Interviewer: What is the target?

Designer: It is a CENP-V/GFA domain-containing protein from bdelloid rotifers, possibly just one domain of it. All structures and effects on binding here are computed, and none has been tested experimentally.

Interviewer: The target sequence is MAASTISGKCLCGQISVSVPQDAFNKTENVGICYCINCRQSGGCLASYNLYLSEEDVKIEGQPKLYQDPNTDSGTTVERAFCNNCGSPVYGRNPKFIGLIAVRLGLFNPLPKPGMALYCKNRPDWNKGTIDGVQEHEAMPEFTEDLKKWLQEKGVVI

The starting binder, a 92-residue minibinder, is GDGDDEDDEEEREEIKKAIKRIQVELPFLNRMLETNKRRQRRVKKQIKKSDNGEDKEEYKKKLRKLRRQYRKLKKEHDTLEAILEALREMLQ

Predicted starting complex, target first:
């Protein structure tokens, strides 16, 4: 079977984004992020993202870029949006070298998410869960604390 | 137990939380490693095609940078896998 792509467009149509269909179909690539900056940048409860190699994404048109320095990850996140209609297009966090988070609101139909991040920021009144989604309070900062804890328990790493 | 092991129940929940944290991070590390390998293959082809020594050396510099990044990511990945295995054994 030949590899195929799926495309999404911003509200006004000036920006289009194309991604591989097989990446789009994998729930492990699809996530919901409840970080506050995603809420603010999208004007919504959370961002809804396809995470994949930036080299597999084709963007037509000229999104405007905002360099967001005050993120929960401690890094400056590049946020792309359409300057004409405001549609969020992607986020790029340099901590995830070579990866991009494409905003899935540009697409139809929508793929099922496999994960939700920064769930500690989810409002108390929004307690519903999505079937099969792994929920995480945040992205953990660090391996060294876990390694040290295991060493204190006598486990050799 | 017989209901006096509240500390053991807390420890088990912390272990389960740690496992879930790692399960989110490993797929991202895998995608970053895969992307890096593809970039290395592309740069190696450009080195082979180059007939200008200055361009060739620039591509070799890029390849060295990609290899350093790969080693760092691989070390993180392998460490998290070892931690995951240890945590799962503690839940037995």
């Amino acid at each position: 079977m030949a590899a195929s792509t799926i495309s999404g467009k911003c509200l006004c149509g000036q920006i289009s984004v194309s991604v591989p269909q097989d990446a789009f179909n994998k729930t492990e690539n699809v996530g919901i992020c409840y970080c506050i900056n995603c809420r603010q940048s999208g004007g919504c409860l959370a961002s809804y993202n396809l995470y994949l190699s930036e080299e597999d994404v084709k963007i037509e048109g000229q999104p405007k870029l905002y360099q967001d320095p005050n993120t929960d990850s401690g890094t400056t996140v590049e946020r792309a949006f359409c300057n004409n209609c405001g549609s969020p297009v992607y986020g790029r966090n340099p901590k995830f070298i070579g990866l991009i988070a494409v905003r899935l609101g540009l697409f139809n139909p929508l793929p099922k998410p496999g994960m939700a991040l920064y769930c500690k920021n989810r409002p108390d009144w929004n307690k519903g869960t999505i079937d099969g989604v792994q929920e995480h309070e945040a992205m953990p900062e660090f391996t060294e604390d876990l390694k040290k804890w295991l060493q204190e328990k006598g486990v050799v790493i | 137990g017989d209901g006096d092991d509240e500390d053991d129940e807390e420890e088990r929940e912390e272990i389960k939380k740690a496992i879930k944290r790692i399960q989110v991070e490993l797929p991202f590390l895998n995608r970053m490693l895969e992307t890096n390998k593809r970039r290395q293959r592309r740069v190696k082809k450009q080195i082979k095609k180059s007939d200008n020594g200055e361009d060739k050396e620039e591509y070799k510099k890029k390849l060295r940078k990609l290899r350093r990044q790969y080693r760092k990511l691989k070390k993180e990945h392998d460490t998290l896998e070892a931690i995951l295995e240890a945590l799962r054994e503690m839940l037995q």

Where does it sit?

Designer: Its two helices cover an extended site. In the first, binder Phe28 and Met32 lie on a hydrophobic patch around target Tyr51, Phe96 and Leu99. Binder Thr35 hydrogen-bonds to target Ser53, and Arg38, Arg39 and Arg42 pair with the target's acidic Glu54, Glu55 and Asp56. The second helix rests against the target helix bearing Leu146, Trp149 and Leu150. This design is our initial reference, the best so far, on which each step is built.

Interviewer: What does A18V + F28Y + A82G do to the binder?

Designer: It brings a large predicted loss, with no reliable pose. Binder Phe28 sits against target Tyr51, Phe96 and Met115, where tyrosine might bury a hydroxyl without a partner. Glycine could also loosen the second helix, so the blame cannot be assigned.

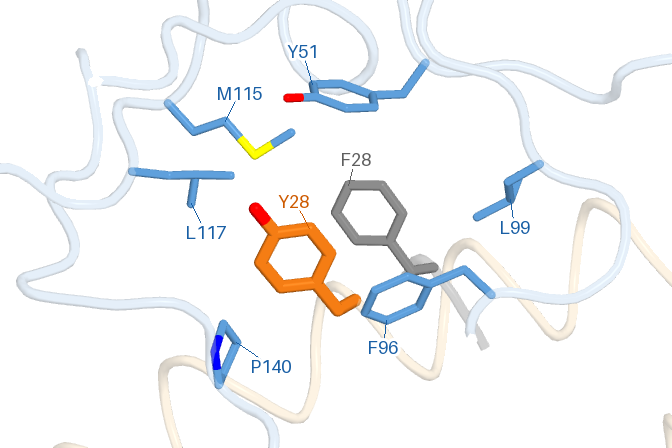
F28Y is shown with target Tyr51, Phe96, Leu99 and Met115, the old side chain in gray, the new in orange and target residues in blue. The close-ups each come from a single predicted structure, whose polar contacts are dashed; some don't hold up in repeat predictions, and the text doesn't count them.

Interviewer: And F28I + R31W + R39M?

Designer: Predicted binding is sharply reduced, and the complex cannot be modelled with confidence. These swaps remove the binder's ring at 28, Arg31's hydrogen bond to target Asn29, and Arg39's salt bridges to target Glu54 and Glu55. Any of those could matter.

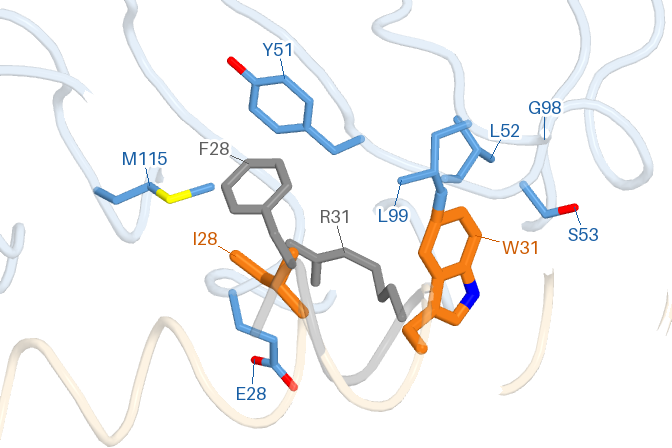
R31W and F28I are shown near target Glu28, Tyr51, Leu99 and Met115.

Interviewer: What about R21D alone?

Designer: That is predicted to strengthen binding, and it becomes the reference. Binder Arg21 lies against target Pro140. Aspartate keeps that contact and adds a hydrogen bond to target His136, so a short acceptor seems to suit this spot better than a long cation. Binder Lys20 also reaches target Gln134 and Ile83 meets target Phe142, though Ile22 leaves target Leu146.

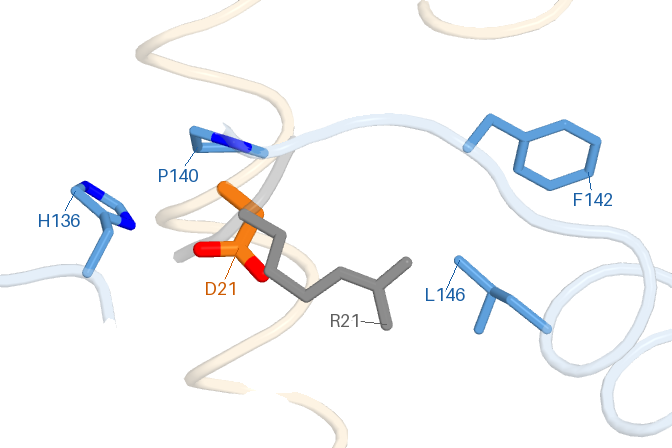
R21D is shown with target His136, Pro140, Phe142 and Leu146.

Interviewer: How does E11W + F28V + T35N fare?

Designer: It is predicted to diminish binding greatly, leaving no trustworthy pose. In the reference, binder Glu11 pairs with target Lys153 and Thr35 bonds to target Ser53. Valine is also probably too small to fill Phe28's place. Every set replacing that phenylalanine so far has fared badly, although none isolates it.

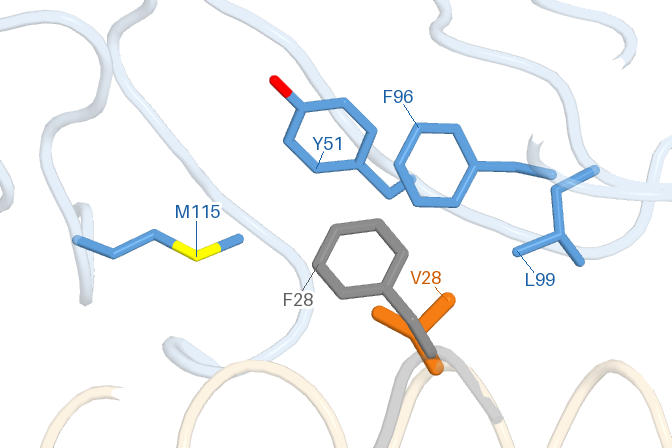
F28V, with the variant laid onto the earlier design's pose, is shown among target Tyr51, Phe96, Leu99 and Met115.

Interviewer: What happens with E25W?

Designer: Predicted binding is essentially unchanged, so the reference stays. Binder Glu25 only grazes the target loop from Pro140 to Phe142, whereas tryptophan settles against target Phe96, Met139 and Pro140. Other contacts shift: binder Ile22 regains target Leu146, but Val24 loses target Met115 and Leu80 loses target Phe142. The ring fits, perhaps at a cost to the surrounding packing.

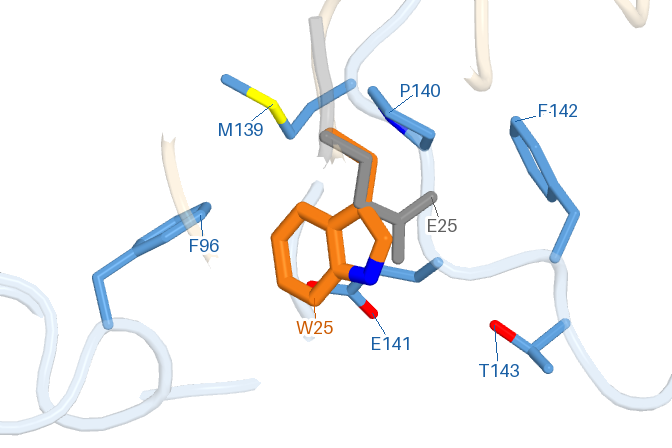
E25W is shown beside target Phe96, Met139, Pro140 and Phe142.

Interviewer: And R42K?

Designer: There is no real predicted change, and it is not kept. Lysine makes the same salt bridge to target Glu55 as arginine, which suggests either positive side chain serves here.

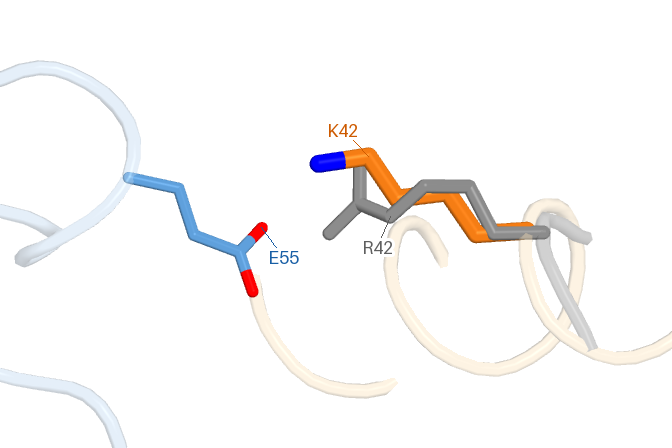
R42K is shown with target Glu55.

Interviewer: What comes of A18V + E25Y + R31Q?

Designer: A predicted gain, and all three swaps enter the reference. Binder Val18 reaches target Trp149, where alanine has no stable contact. Tyr25 lays its ring against target Phe96 and Met139. Gln31 keeps arginine's hydrogen bond to target Asn29 and its contact with Leu99, and adds a bond to the backbone of target Tyr51. Each is plausibly useful, but they share the credit. Valine at 18 is evidently acceptable, which shifts suspicion in the first step toward F28Y or A82G.

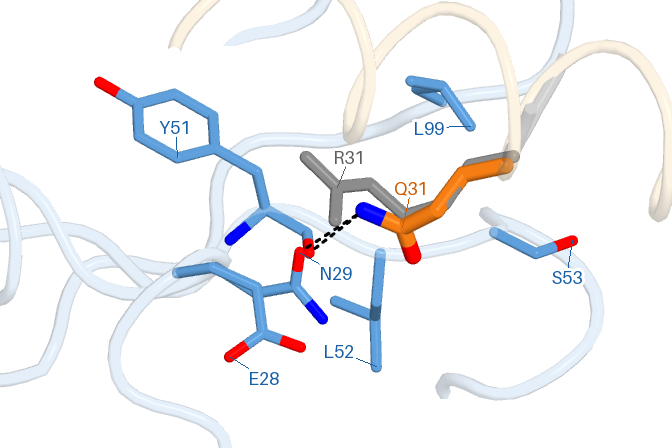
R31Q is shown with target Asn29, Tyr51, Ser53 and Leu99.

Interviewer: How about K20R + V24T + I83A?

Designer: Predicted binding is improved, making this the new reference. Binder Thr24 retains valine's contacts with target Met115, His136 and Pro140, while its hydroxyl bonds to His136. It offers a similar shape with a polar group where the target can use one.

Arg20 still touches target Gln134, without lysine's backbone hydrogen bond. Ala83 keeps target Leu150 but gives up Phe142, which binder Glu76 now meets, and Tyr25 extends to target Pro140 and Glu141. The smaller residue at 83 may let the helices settle differently, though no swap is tested alone.

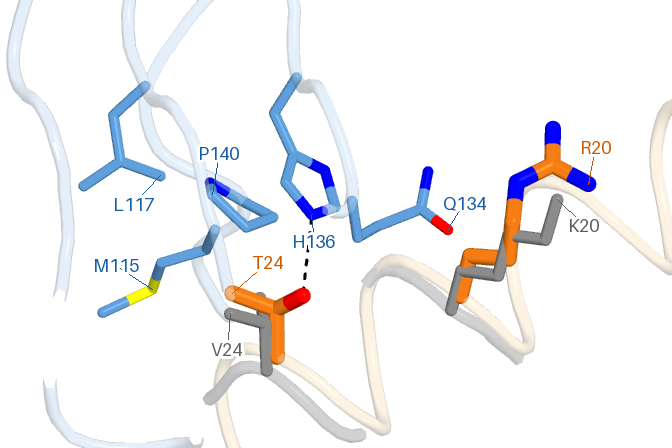
V24T and K20R are shown with target Met115, Gln134, His136 and Pro140.

Interviewer: What does K37Q + T79I + A86Q give?

Designer: About the same predicted binding, so the reference holds. Binder position 37 makes no lasting contact either way, and Ile79 touches target Phe142 and Ile157 just as threonine does. Gln86 adds a hydrogen bond to the backbone of target Val156, while binder Met90 loses target Lys153. An extra bond at this edge brings no evident net benefit.

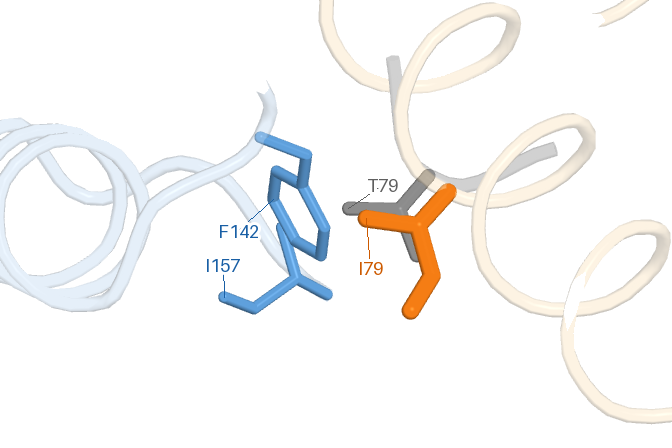
T79I is shown with target Phe142 and Ile157.

Interviewer: And Y25H + R38V + R42S?

Designer: The predicted loss is large, and no dependable pose emerges. Binder Tyr25 spans target Phe96 and the loop from Met139 to Phe142, which the smaller, more polar histidine may cover poorly. The other swaps remove salt bridges to target Asp56 and Glu55 together, and valine and serine are less favorable in a helix than arginine.

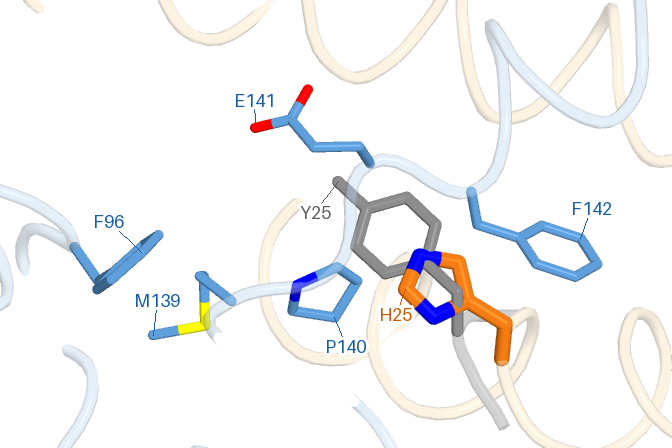
Y25H is shown with target Phe96, Met139, Pro140 and Phe142.

Interviewer: What is the result of T35Q + R42H + T79I?

Designer: It is predicted to weaken binding, so it is dropped. Binder Gln35 bonds to target Glu55, giving up threonine's close fit and hydrogen bond with Ser53. His42 loses the salt bridge to Glu55, and binder Phe28 slips off target Leu99. Ile79 keeps its contacts and appeared in an earlier neutral set, so the other two swaps are likelier causes.

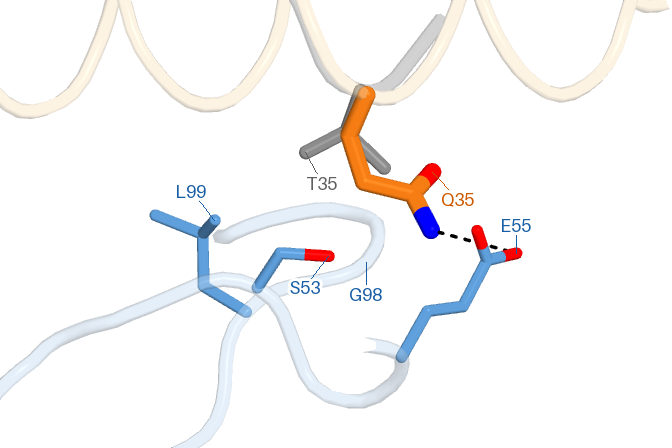
T35Q is shown with target Ser53, Glu55, Gly98 and Leu99.

Interviewer: How does Q31M + R38M + R42K compare?

Designer: Predicted binding stays level, and the reference is retained. Binder Met31 trades glutamine's hydrogen bonds for packing against target Asn29, Tyr51 and Leu52, while still touching Leu99. Met38 gives up the salt bridge to target Asp56 and leans on Glu55, which Lys42 still pairs with. Packing may be making up for the lost polar contacts.

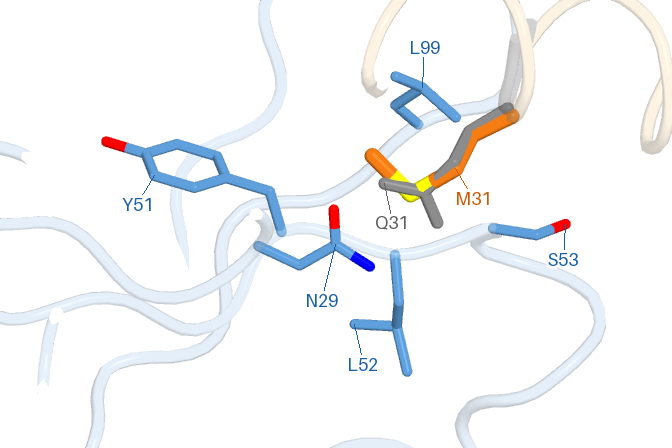
Q31M is shown with target Asn29, Tyr51, Leu52 and Leu99.

Interviewer: What about P27G + R38M + K62N?

Designer: Predicted binding hardly moves, and these swaps are not carried forward. Binder Gly27 loses proline's contact with target Glu28, Met38 again rests on target Glu55, and position 62 has no persistent contact before or after. Binder Tyr25 and Phe28 also lose target Met139. Neither Pro27 nor the salt bridge to target Asp56 looks essential.

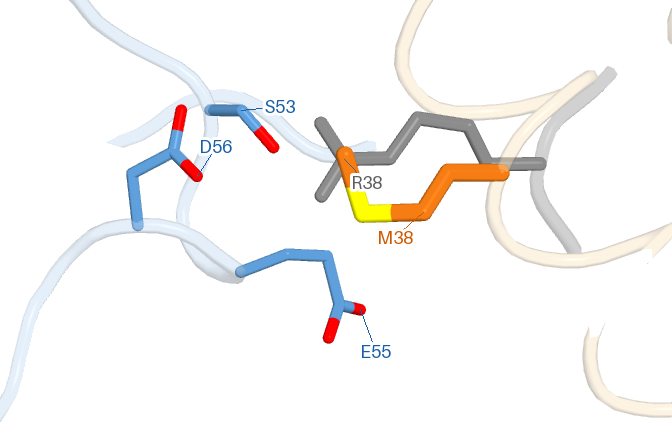
R38M is shown with target Ser53, Glu55 and Asp56.

Interviewer: And V18A + E76G + L87R?

Designer: That gives a predicted loss, and the reference stands. Binder Ala18 no longer reaches target Trp149, and Gly76 leaves target Phe142. Arg87 finds a salt bridge with target Asp145 but abandons leucine's packing on Trp149 and Leu150. Binder Glu14 also loses Trp149, and Glu11 its pairing with target Lys153. The new charge pair and some added contacts near target Phe142 apparently cannot repay uncovering that tryptophan.

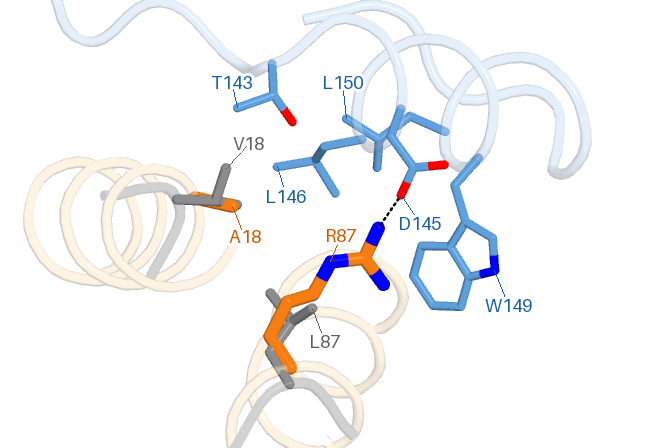
L87R and V18A are shown with target Asp145, Leu146, Trp149 and Leu150.

Interviewer: What follows from E11F + E14R + R39K?

Designer: No appreciable predicted gain or loss, so nothing is adopted. Binder Phe11 replaces a salt bridge to target Lys153 with packing on Lys153 and Trp149. Arg14 stays against Trp149 without glutamate's hydrogen bond. Lys39 keeps the salt bridge to target Glu54 but merely touches Glu55. Binder Val18 loses Trp149, yet the tryptophan remains covered, which may explain the tolerance.

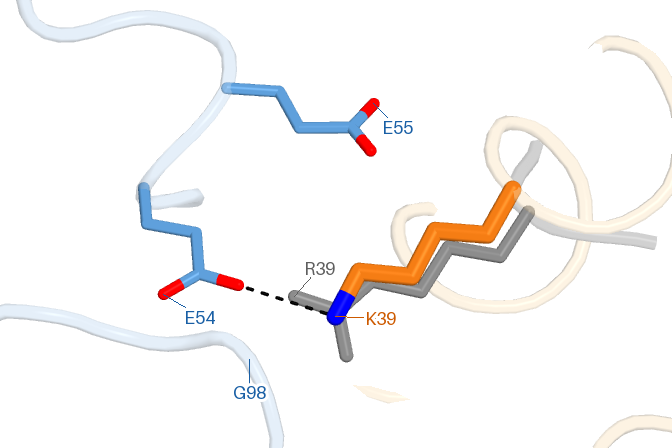
R39K is shown with target Glu54, Glu55 and Gly98.

Interviewer: How does V18I + Q31M + R38Y do?

Designer: It leaves predicted binding much as it is, with the same reference. Binder Ile18 holds target Trp149 and adds Leu146, Met31 again packs where glutamine makes hydrogen bonds, and Tyr38 lies on target Glu55 instead of pairing with Asp56. Binder Tyr25 loses target Met139 and Met90 loses target Lys153, possibly offsetting the added packing.

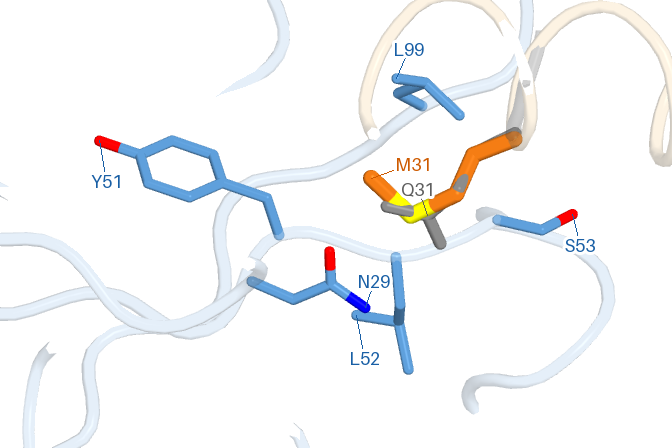
Q31M is shown among target Asn29, Tyr51, Leu52 and Leu99.

Interviewer: And Q31M + R38M + Q46I?

Designer: Predicted binding is effectively unchanged, so this set is left aside. Binder Met31 lies along target Asn29, Tyr51, Leu52 and Leu99, and Met38 touches target Glu55, as before. Position 46 has no consistent contact as glutamine or isoleucine. The methionines appear to be workable alternatives without an advantage.

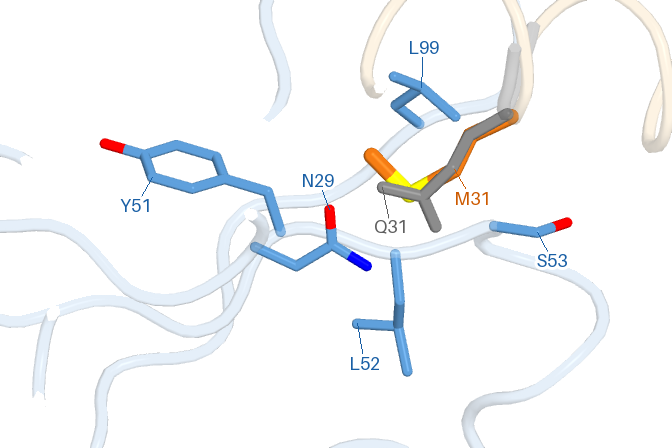
Q31M is shown near target Asn29, Tyr51, Leu52 and Ser53.

Interviewer: What does R20Y + R38N + L87F do?

Designer: It is predicted to diminish binding and is not kept. Binder Tyr20 still touches target Gln134, and Phe87 still meets target Trp149 and Leu150. Asn38 loses the salt bridge to target Asp56 and, unlike methionine or tyrosine, finds no substitute. Binder Ile15 loses its contact with Trp149 and Glu14 its hydrogen bond there, so the bulkier Phe87 may be disturbing that cluster. The causes cannot be separated.

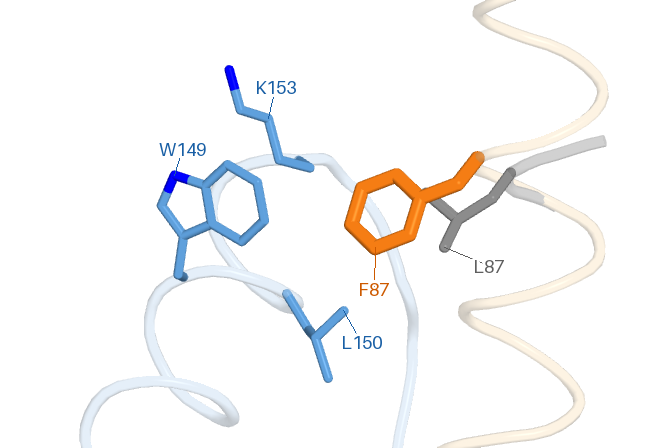
L87F is shown with target Trp149, Leu150 and Lys153.

Interviewer: Which design is best overall?

Designer: The one carrying A18V + K20R + R21D + V24T + E25Y + R31Q + I83A. It shows a large predicted gain over the start, with a confidently modelled interface.

Its sequence is GDGDDEDDEEEREEIKKVIRDIQTYLPFLNQMLETNKRRQRRVKKQIKKSDNGEDKEEYKKKLRKLRRQYRKLKKEHDTLEAALEALREMLQ

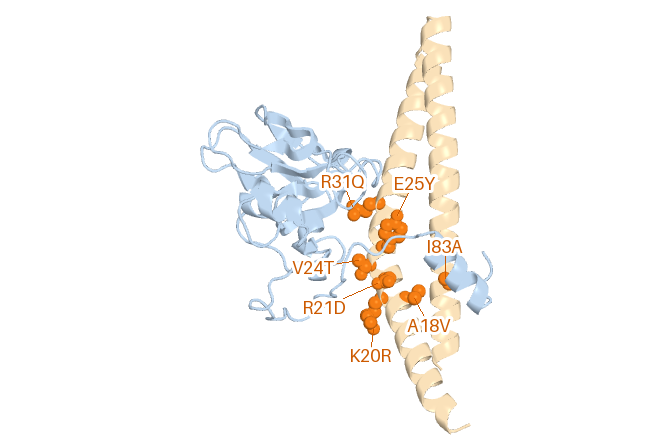
The final complex is shown with the target in pale blue, the binder in pale orange and side chains that differ from the start as orange spheres.

Interviewer: So what does this target want from a binder?

Designer: The predictions favor a hydrophobic center, with binder Phe28 and Met32 on the target's Phe96 and Leu99 patch and Tyr25 along the adjoining loop. Beside it, they favor short hydrogen-bonding residues: Asp21 and Thr24 for target His136, and Thr35 for target Ser53. Asp21 has the clearest support, being the only gain from a single swap. Position 31 accepts glutamine or methionine.

Around target Trp149 and Leu150, they favor aliphatic cover from binder Ile15, Val18 and Leu87, with alanine sufficient at 83. The target's acidic stretch suits arginine or lysine at binder positions 39 and 42, while 38 also tolerates methionine or tyrosine.

They argue against replacing Phe28, putting histidine at 25, removing the positive charge at 42, or placing arginine or phenylalanine at 87, though each warning comes from combined swaps. Added contacts alone are a poor guide, since several arrive with losses elsewhere and no predicted benefit.